Q: What surface of the bacterial cell division protein ZapA does this 81-residue minibinder cover?

Target: MQQLVTIELFGQTFTFTSESEAIGAKDVVDFLVREVTKVEKQLKNQSAHISKLVILLLAALNIVNEHMELKKNHSILLENISSRSEDLLQLLDNRVKSNPSKMMQVEIS

Starting binder: SSEEEEKKEAKKLAMELLREMAKVLEAVAEAIDEVLKKGGGDGDDTEEKIEKIVDEAIKPILALIIAFLLRHRNNNSKKNN

Here is the predicted structure of the unmutated complex.
């Protein structure tokens, strides 16, 4: 009935249930781990510490771009995801605690 | 050809994935904004709260990607043979 899909990423184990047939689930998990690892290695060459969420989002964007041949038509969504990922990086690096004058910039731009 | 139809459906599934990821990111941004509004004054654990919000988004995003990959690969790779 339900099938369990398990993936190990970021030193953690995540388990999901799937109601569809899980044939090829191991191949899907192996592929996803490979794509995420590729992004991790690329980002470590450019930055010291990157959020796990940003790594995962960039891997998802790579998967979509490489396999679905999406281009300019949907760049707004890709830019939104990239922009939010950058915001997360800044929050973690800057350790923003209180900045009342910058609270006005937190409104969605 | 049915290959063209499969490519169109795969593109549609990819767009759904991107839309759902954007929704998760919007929720994360709103949660972080709330933490910054309340916790920005007194050297509290703002960074820890933000990191927890980010960590809680990992599972939903993984679920979306895995579901997309399972639907895309299973439908394409098993039509023949």
């Amino acid at each position: 009935m339900q099938q369990l899909v398990t993936i190990e990423l970021f030193g953690q184990t995540f388990t999901f249930t799937s109601e569809s047939e899980a044939i090829g689930a191991k191949d899907v998990v192996d592929f996803l781990v490979r794509e995420v690892t590729k992004v991790e290695k690329q980002l470590k060459n450019q930055s010291a510490h990157i959020s796990k969420l940003v790594i995962l989002l960039l891997a998802a964007l790579n998967i979509v771009n490489e396999h679905m041949e999406l281009k300019k038509n949907h760049s707004i969504l890709l830019e939104n995801i990239s922009s939010r990922s950058e915001d997360l990086l800044q929050l973690l690096d800057n350790r923003v605690k209180s900045n009342p004058s910058k609270m006005m910039q937190v409104e969605i731009s | 050809s049915s290959e063209e139809e499969e490519k169109k459906e795969a593109k549609k599934l990819a767009m759904e994935l991107l839309r759902e990821m954007a929704k998760v990111l919007e929720a994360v941004a709103e949660a972080i904004d709330e933490v910054l509004k309340k916790g920005g004054g007194d050297g509290d654990d703002t960074e820890e709260k933000i990191e927890k919000i980010v960590d809680e988004a990992i599972k939903p995003i993984l679920a979306l990607i895995i579901a997309f990959l399972l639907r895309h690969r299973n439908n394409n790779s098993k039509k023949n043979n």

A: Its two helices cover a largely hydrophobic surface, from the target's strand residues Leu9, Phe14 and Phe16 across helical residues such as Val28, Leu56 and Ile81. Every structure and binding outcome here is computed rather than measured.

Q: Is K37H/A57E/L62F/I66K likely to strengthen binding?

A: No, it probably weakens it greatly, and no reliable complex emerges. Binder Ala57 originally meets target Leu53, and binder Ile66 meets target Phe16 and Leu32. Burying charges there is plausibly costly, though no replacement is tested alone.

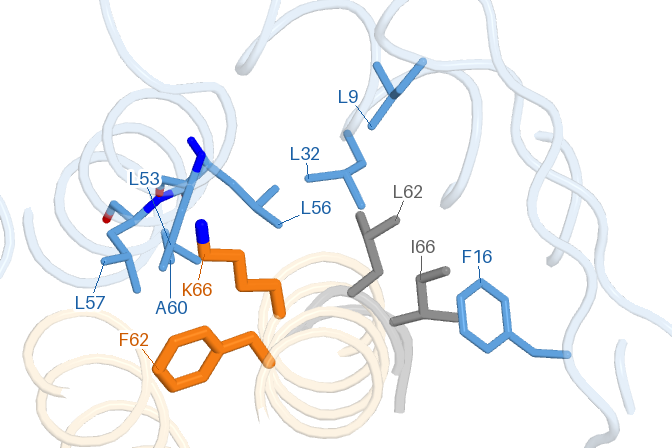
L62F and I66K overlaid on the earlier pose near target Phe16, Leu32 and Leu56, with old side chains gray, new ones orange and target residues blue. In every panel, a dashed line is a polar contact in that particular model; a bond that most other predictions lack is treated as absent in the text.

Q: How does K11E/A63G affect the thermodynamic favourability of binding?

A: It is predicted to go up, making this the running best. Binder Glu11 keeps the lysine's contact with target Leu70 and adds His74, possibly a good polar partner. Binder Gly63 only grazes target Phe16, where alanine rested, and binder Asp55 loses its salt bridge to target Lys52, so the contacts don't fully explain the gain.

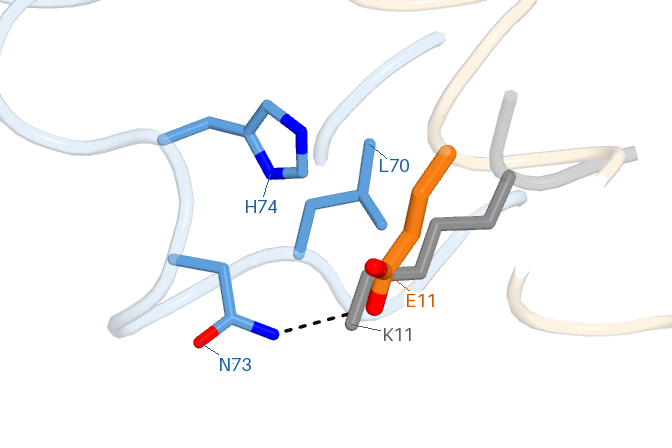
K11E beside target Leu70, Asn73 and His74.

Q: Should I expect L62Y/R73F, added to that, to leave binding intact or change it?

A: Expect a large change for the worse. Binder Tyr62 occupies leucine's hydrophobic pocket, trading target Phe16 for Leu32, and its bulk and hydroxyl may fit poorly. Binder Phe73 reaches target Val28 and Phe31 but forfeits arginine's salt bridge to Asp27.

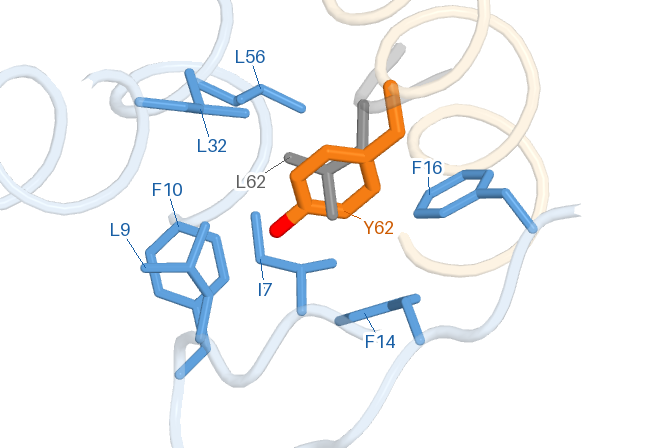
L62Y among target Leu9, Phe14, Phe16 and Leu32.

Q: Rate E26D/L62Y as positive, negative or null for affinity.

A: Strongly negative, most likely, although binder Asp26 gains a salt bridge to target Arg84. Binder position 62 again loses target Phe16, and in both tyrosine candidates binder Lys59 loses its hydrogen bond to the target's Thr15 backbone. That makes tyrosine the main suspect.

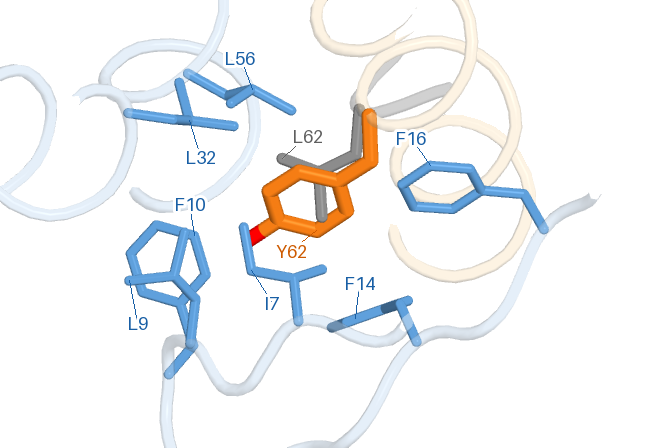
L62Y with target Ile7, Phe14, Phe16 and Leu56.

Q: Tell me whether L36Q/T46Q/I58V/I65W improves affinity.

A: No, predicted affinity drops sharply, and the binder cannot be placed with confidence. Binder Leu36 and Thr46 have no stable contacts to lose. Tryptophan may overfill binder Ile65's space between target Leu32, Leu56 and Ala60, while binder Val58 offers less surface to target Phe14.

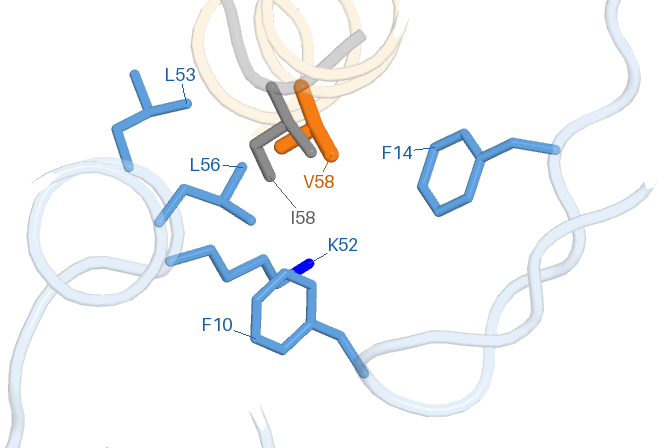
I58V near target Phe14, Lys52 and Leu53.

Q: Is E6A/I61V/L62I/F68Y likely to strengthen binding?

A: Yes, likely, and it becomes the running best. Binder Tyr68 exchanges phenylalanine's contact with target Met68 for packing and a hydrogen bond with His67. Binder Val61 and Ile62 stay against target Leu56 while releasing Leu57 and Ile7 respectively, and binder Ala6 makes no lasting contact. The hydrogen bond may help, but the credit cannot be divided.

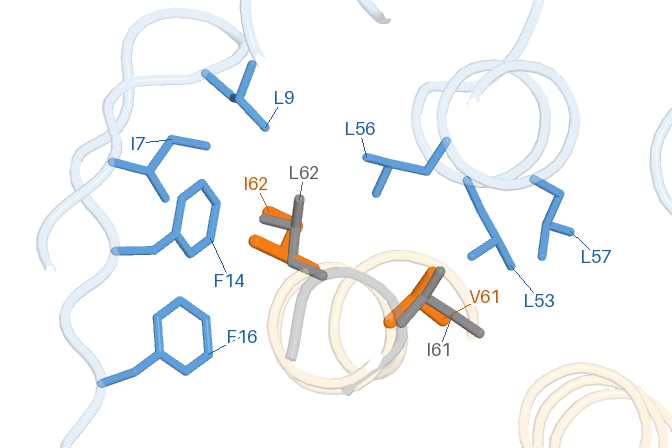
L62I and I61V against target Phe14, Phe16, Leu53 and Leu56.

Q: What does adding K59L/L69G do to the favourability of binding?

A: It goes down in the prediction. Binder Leu59 retains target Phe14 and Phe16 but cannot make lysine's hydrogen bond to the Thr15 backbone. Binder Gly69 surrenders most of leucine's contact with target Val28 and Phe31. Either loss could matter.

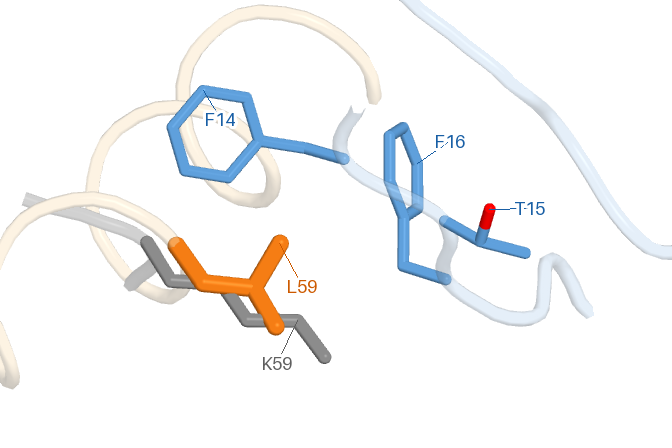
K59L beside target Phe14, Thr15 and Phe16.

Q: Should L25F/E47K/E51A/I65L leave binding intact or change it?

A: It is expected to leave it intact, so the running best stands. Binder Phe25 adds target Leu53 and Leu88 to its Leu57 contact without evident benefit. Binder Leu65 meets target Leu32 and Ala60 as isoleucine does, and binder positions 47 and 51 hardly engage.

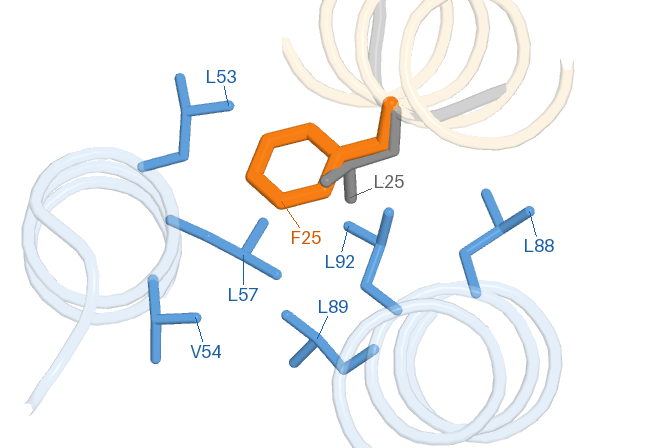
L25F near target Leu53, Leu57 and Leu88, with the old binder overlaid on the new pose.

Q: Is E4K/V54M positive, negative or null for affinity?

A: Null, most likely, and it is not kept. Binder position 4 has no steady partner. Binder Met54 merely brushes target Ser51 and Leu53, whereas valine sits against Leu53 and Leu92, so that packing may be dispensable or offset by new contacts elsewhere.

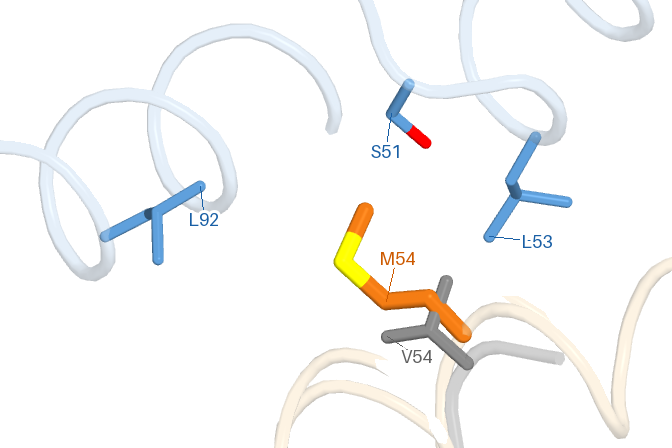
V54M with target Ser51, Leu53 and Leu92.

Q: Does M15H/I32F/I58D/V61Y improve affinity?

A: No, computed affinity falls steeply, with no trustworthy pose. In the running best, binder Ile58 touches target Phe14, Lys52 and Leu56, and binder Val61 touches target Leu53 and Leu56. A carboxylate and a bulky ring probably suit this greasy centre badly, though the other replacements may contribute.

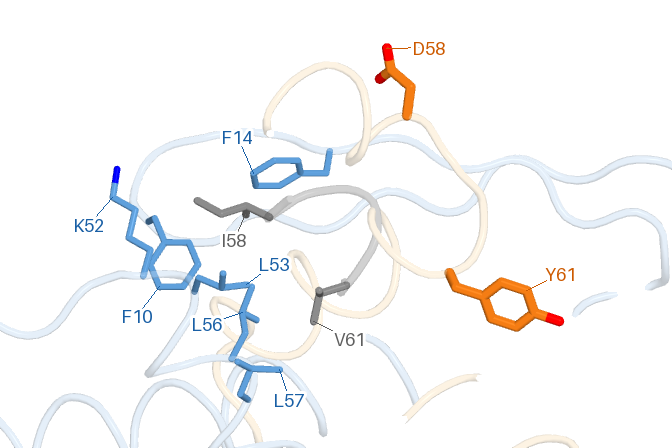
I58D and V61Y overlaid on the earlier pose near target Phe14, Leu53 and Leu56.

Q: Is A14M/K59L likely to strengthen binding?

A: No, it probably weakens it. Binder Met14 keeps target Val64 and Met68 and adds His67, but binder Leu59 again lacks the bond to the target's Thr15 backbone. Two setbacks sharing that loss suggest it matters, although neither isolates it.

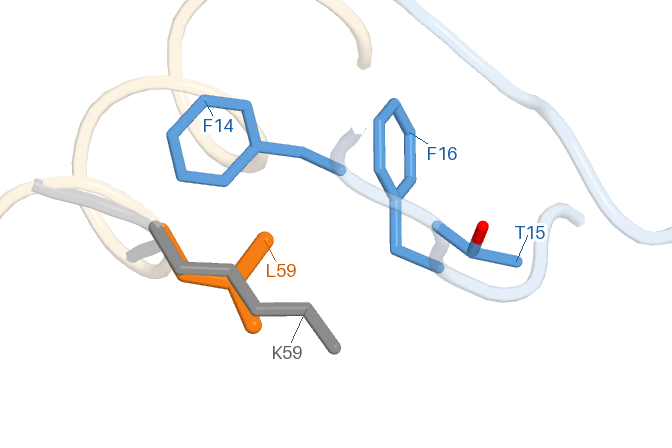
K59L along target Phe14, Thr15 and Phe16.

Q: How is the favourability of binding affected by L18S/I32V/I65L/L69I?

A: It is modelled to go down. Binder Ser18 hydrogen-bonds to target His74 but gives up leucine's contacts with Leu78 and Ile81, and binder Val32 scarcely reaches target Leu91. Binder Leu65 and Ile69 keep or extend the old contacts, so lost packing along the first helix seems the likelier cause.

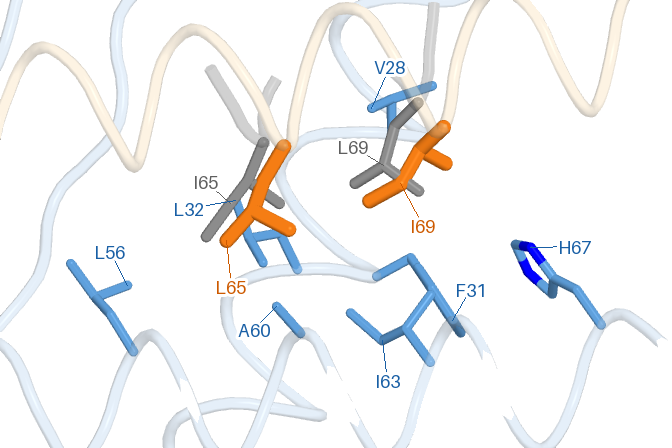
L69I and I65L among target Val28, Phe31, Leu32 and Ala60.

Q: Should I expect L25Q/E47Q to change binding?

A: Expect it to stay intact, with the running best unchanged. Binder Gln25 keeps target Leu57 and hydrogen-bonds to Ser85 and the Ile81 backbone. Binder Gln47, unlike the glutamate, bonds to target Arg95. Meanwhile binder Arg73 swaps its salt bridge for hydrogen bonds to the target backbone. The new bonds may only repay the cost of shedding water.

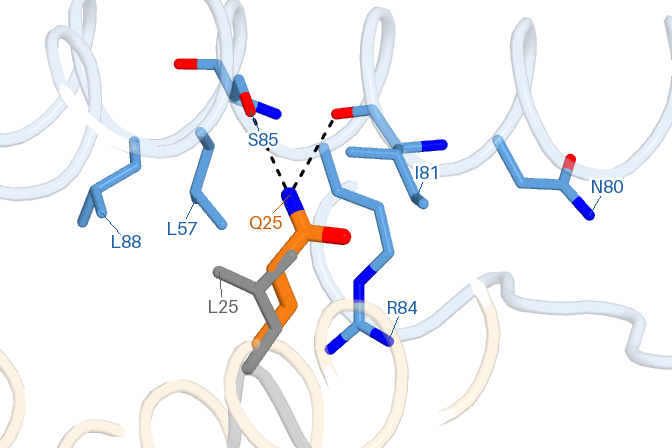
L25Q beside target Leu57, Ile81, Arg84 and Ser85.

Q: Rate K7W/I58Y/I66L/H72Q for affinity.

A: Negative, most likely. Binder Trp7 removes a like-charge pairing with target Lys71, binder Leu66 adds target Leu32, and binder Gln72 keeps target His67. Binder Tyr58 adds target Phe10 and Leu53, yet binder Lys59 loses its bond to target Thr15. Perhaps the larger ring disturbs the fit along the strand.

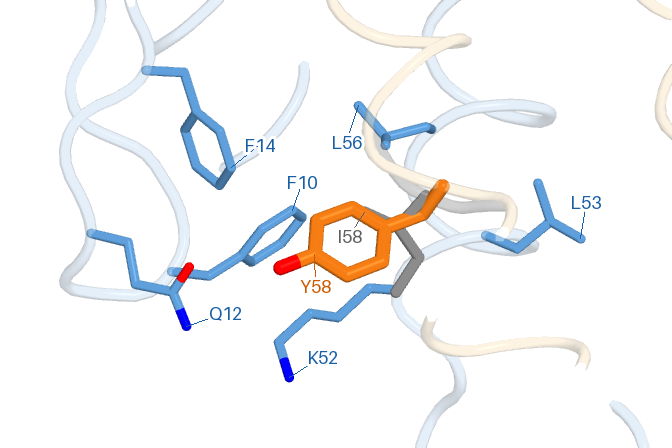
I58Y near target Phe10, Phe14 and Leu53, with the old binder overlaid on the new pose.

Q: Tell me whether L25M/L69E improves affinity.

A: No, predicted affinity is steady, and neither replacement is kept. Binder Met25 extends from target Leu57 to Ser85 and Leu88. Binder Glu69 preserves leucine's contacts with target Val28 and Phe31 and hydrogen-bonds to His67, which may be why a charge is tolerated here.

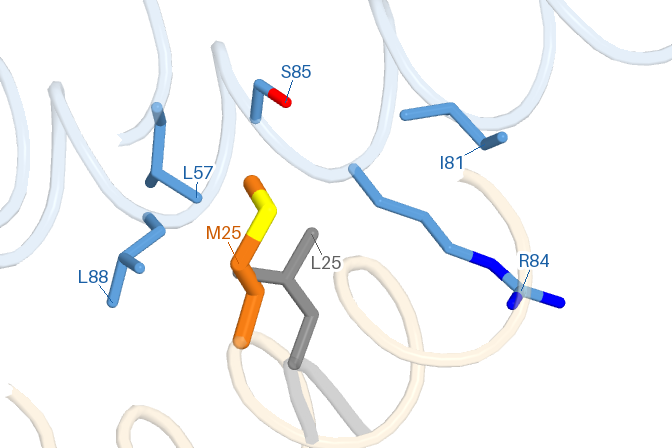
L25M with target Leu57, Ser85 and Leu88.

Q: Is A14E/M21L/Y68R/R73K likely to strengthen binding?

A: No, it probably weakens it severely. Binder Glu14 loses target Met68, and binder Leu21 loses target Ala60 and Ile81. Binder Arg68 lacks tyrosine's hydrogen bond to target His67, and binder Lys73, though still positive, misses the salt bridge to target Asp27. No single loss can take the blame.

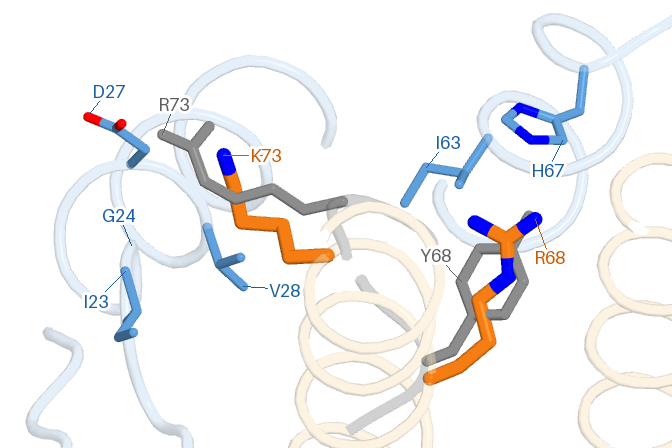
R73K and Y68R near target Gly24, Asp27, Ile63 and His67.

Q: How does E11K/L69E affect the favourability of binding?

A: It is predicted to be essentially unaffected, so the running best holds. Binder position 11 now touches target Met68 with either charge, which cautions against crediting glutamate for the earlier gain. Binder Glu69 again bonds to target His67 while binder Tyr68 loses that bond, possibly an even exchange.

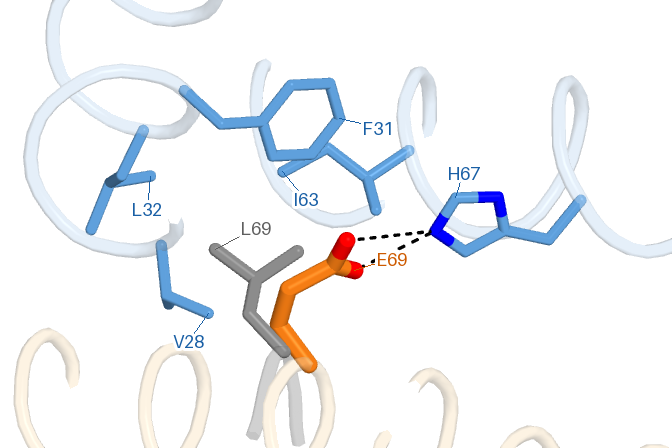
L69E beside target Val28, Phe31 and His67.

Q: Should I expect L70R/R73I to leave binding intact or change it?

A: Expect it to become far worse. Binder Arg70 keeps target Val28 and hydrogen-bonds to Ser18, but loses leucine's contact with Ala25. Binder Ile73 only skims the surface and cannot pair with target Asp27. Every candidate replacing binder Arg73 fares badly, though always alongside other replacements.

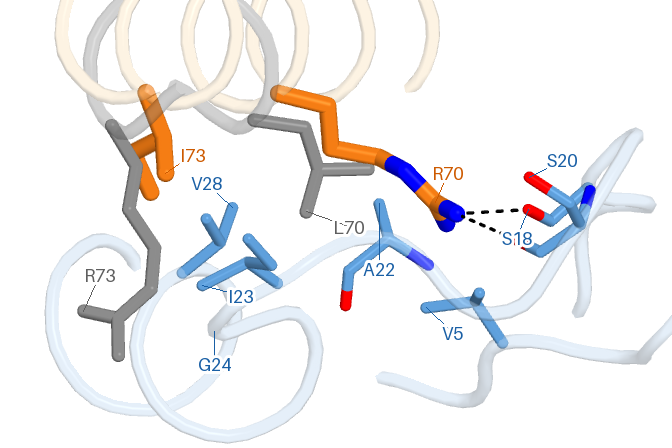
L70R and R73I near target Ser18, Gly24 and Val28.

Q: Which design is best overall?

A: The one carrying K11E/A63G and E6A/I61V/L62I/F68Y. Its predicted binding is far better than the start's, with a confidently modelled interface.

Final binder: SSEEEAKKEAEKLAMELLREMAKVLEAVAEAIDEVLKKGGGDGDDTEEKIEKIVDEAIKPVIGLIIAYLLRHRNNNSKKNN

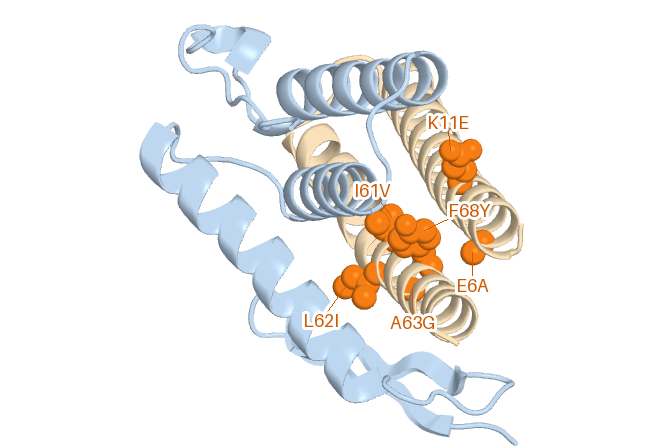
The whole final complex, with the target pale blue, the binder pale orange and side chains that differ from the start as orange spheres.

Q: What does this target want from a binder?

A: The predictions favor moderately sized aliphatic side chains at the centre: binder Ile58, Val61, Ile62, Ile66 and isoleucine or leucine at 65, facing the target's strands and the helix around Leu56. Binder Ala14, Leu18, Met21, Ile32 and Leu70 extend that hydrophobic cover.

Around it, they favor polar groups with particular partners: binder Lys59 with the target's Thr15 backbone, binder Tyr68 with target His67, and binder Arg73 with target Asp27 or the nearby backbone. Binder position 25 accepts varied side chains, and 69 accepts leucine or glutamate.

They disfavor candidates that put charges or large aromatics in the centre, especially tyrosine at binder position 62, or that shrink binder Leu18 and Ile32 or strip position 69 to glycine. These preferences are inferred from grouped replacements, and extra contacts alone often bring no predicted gain.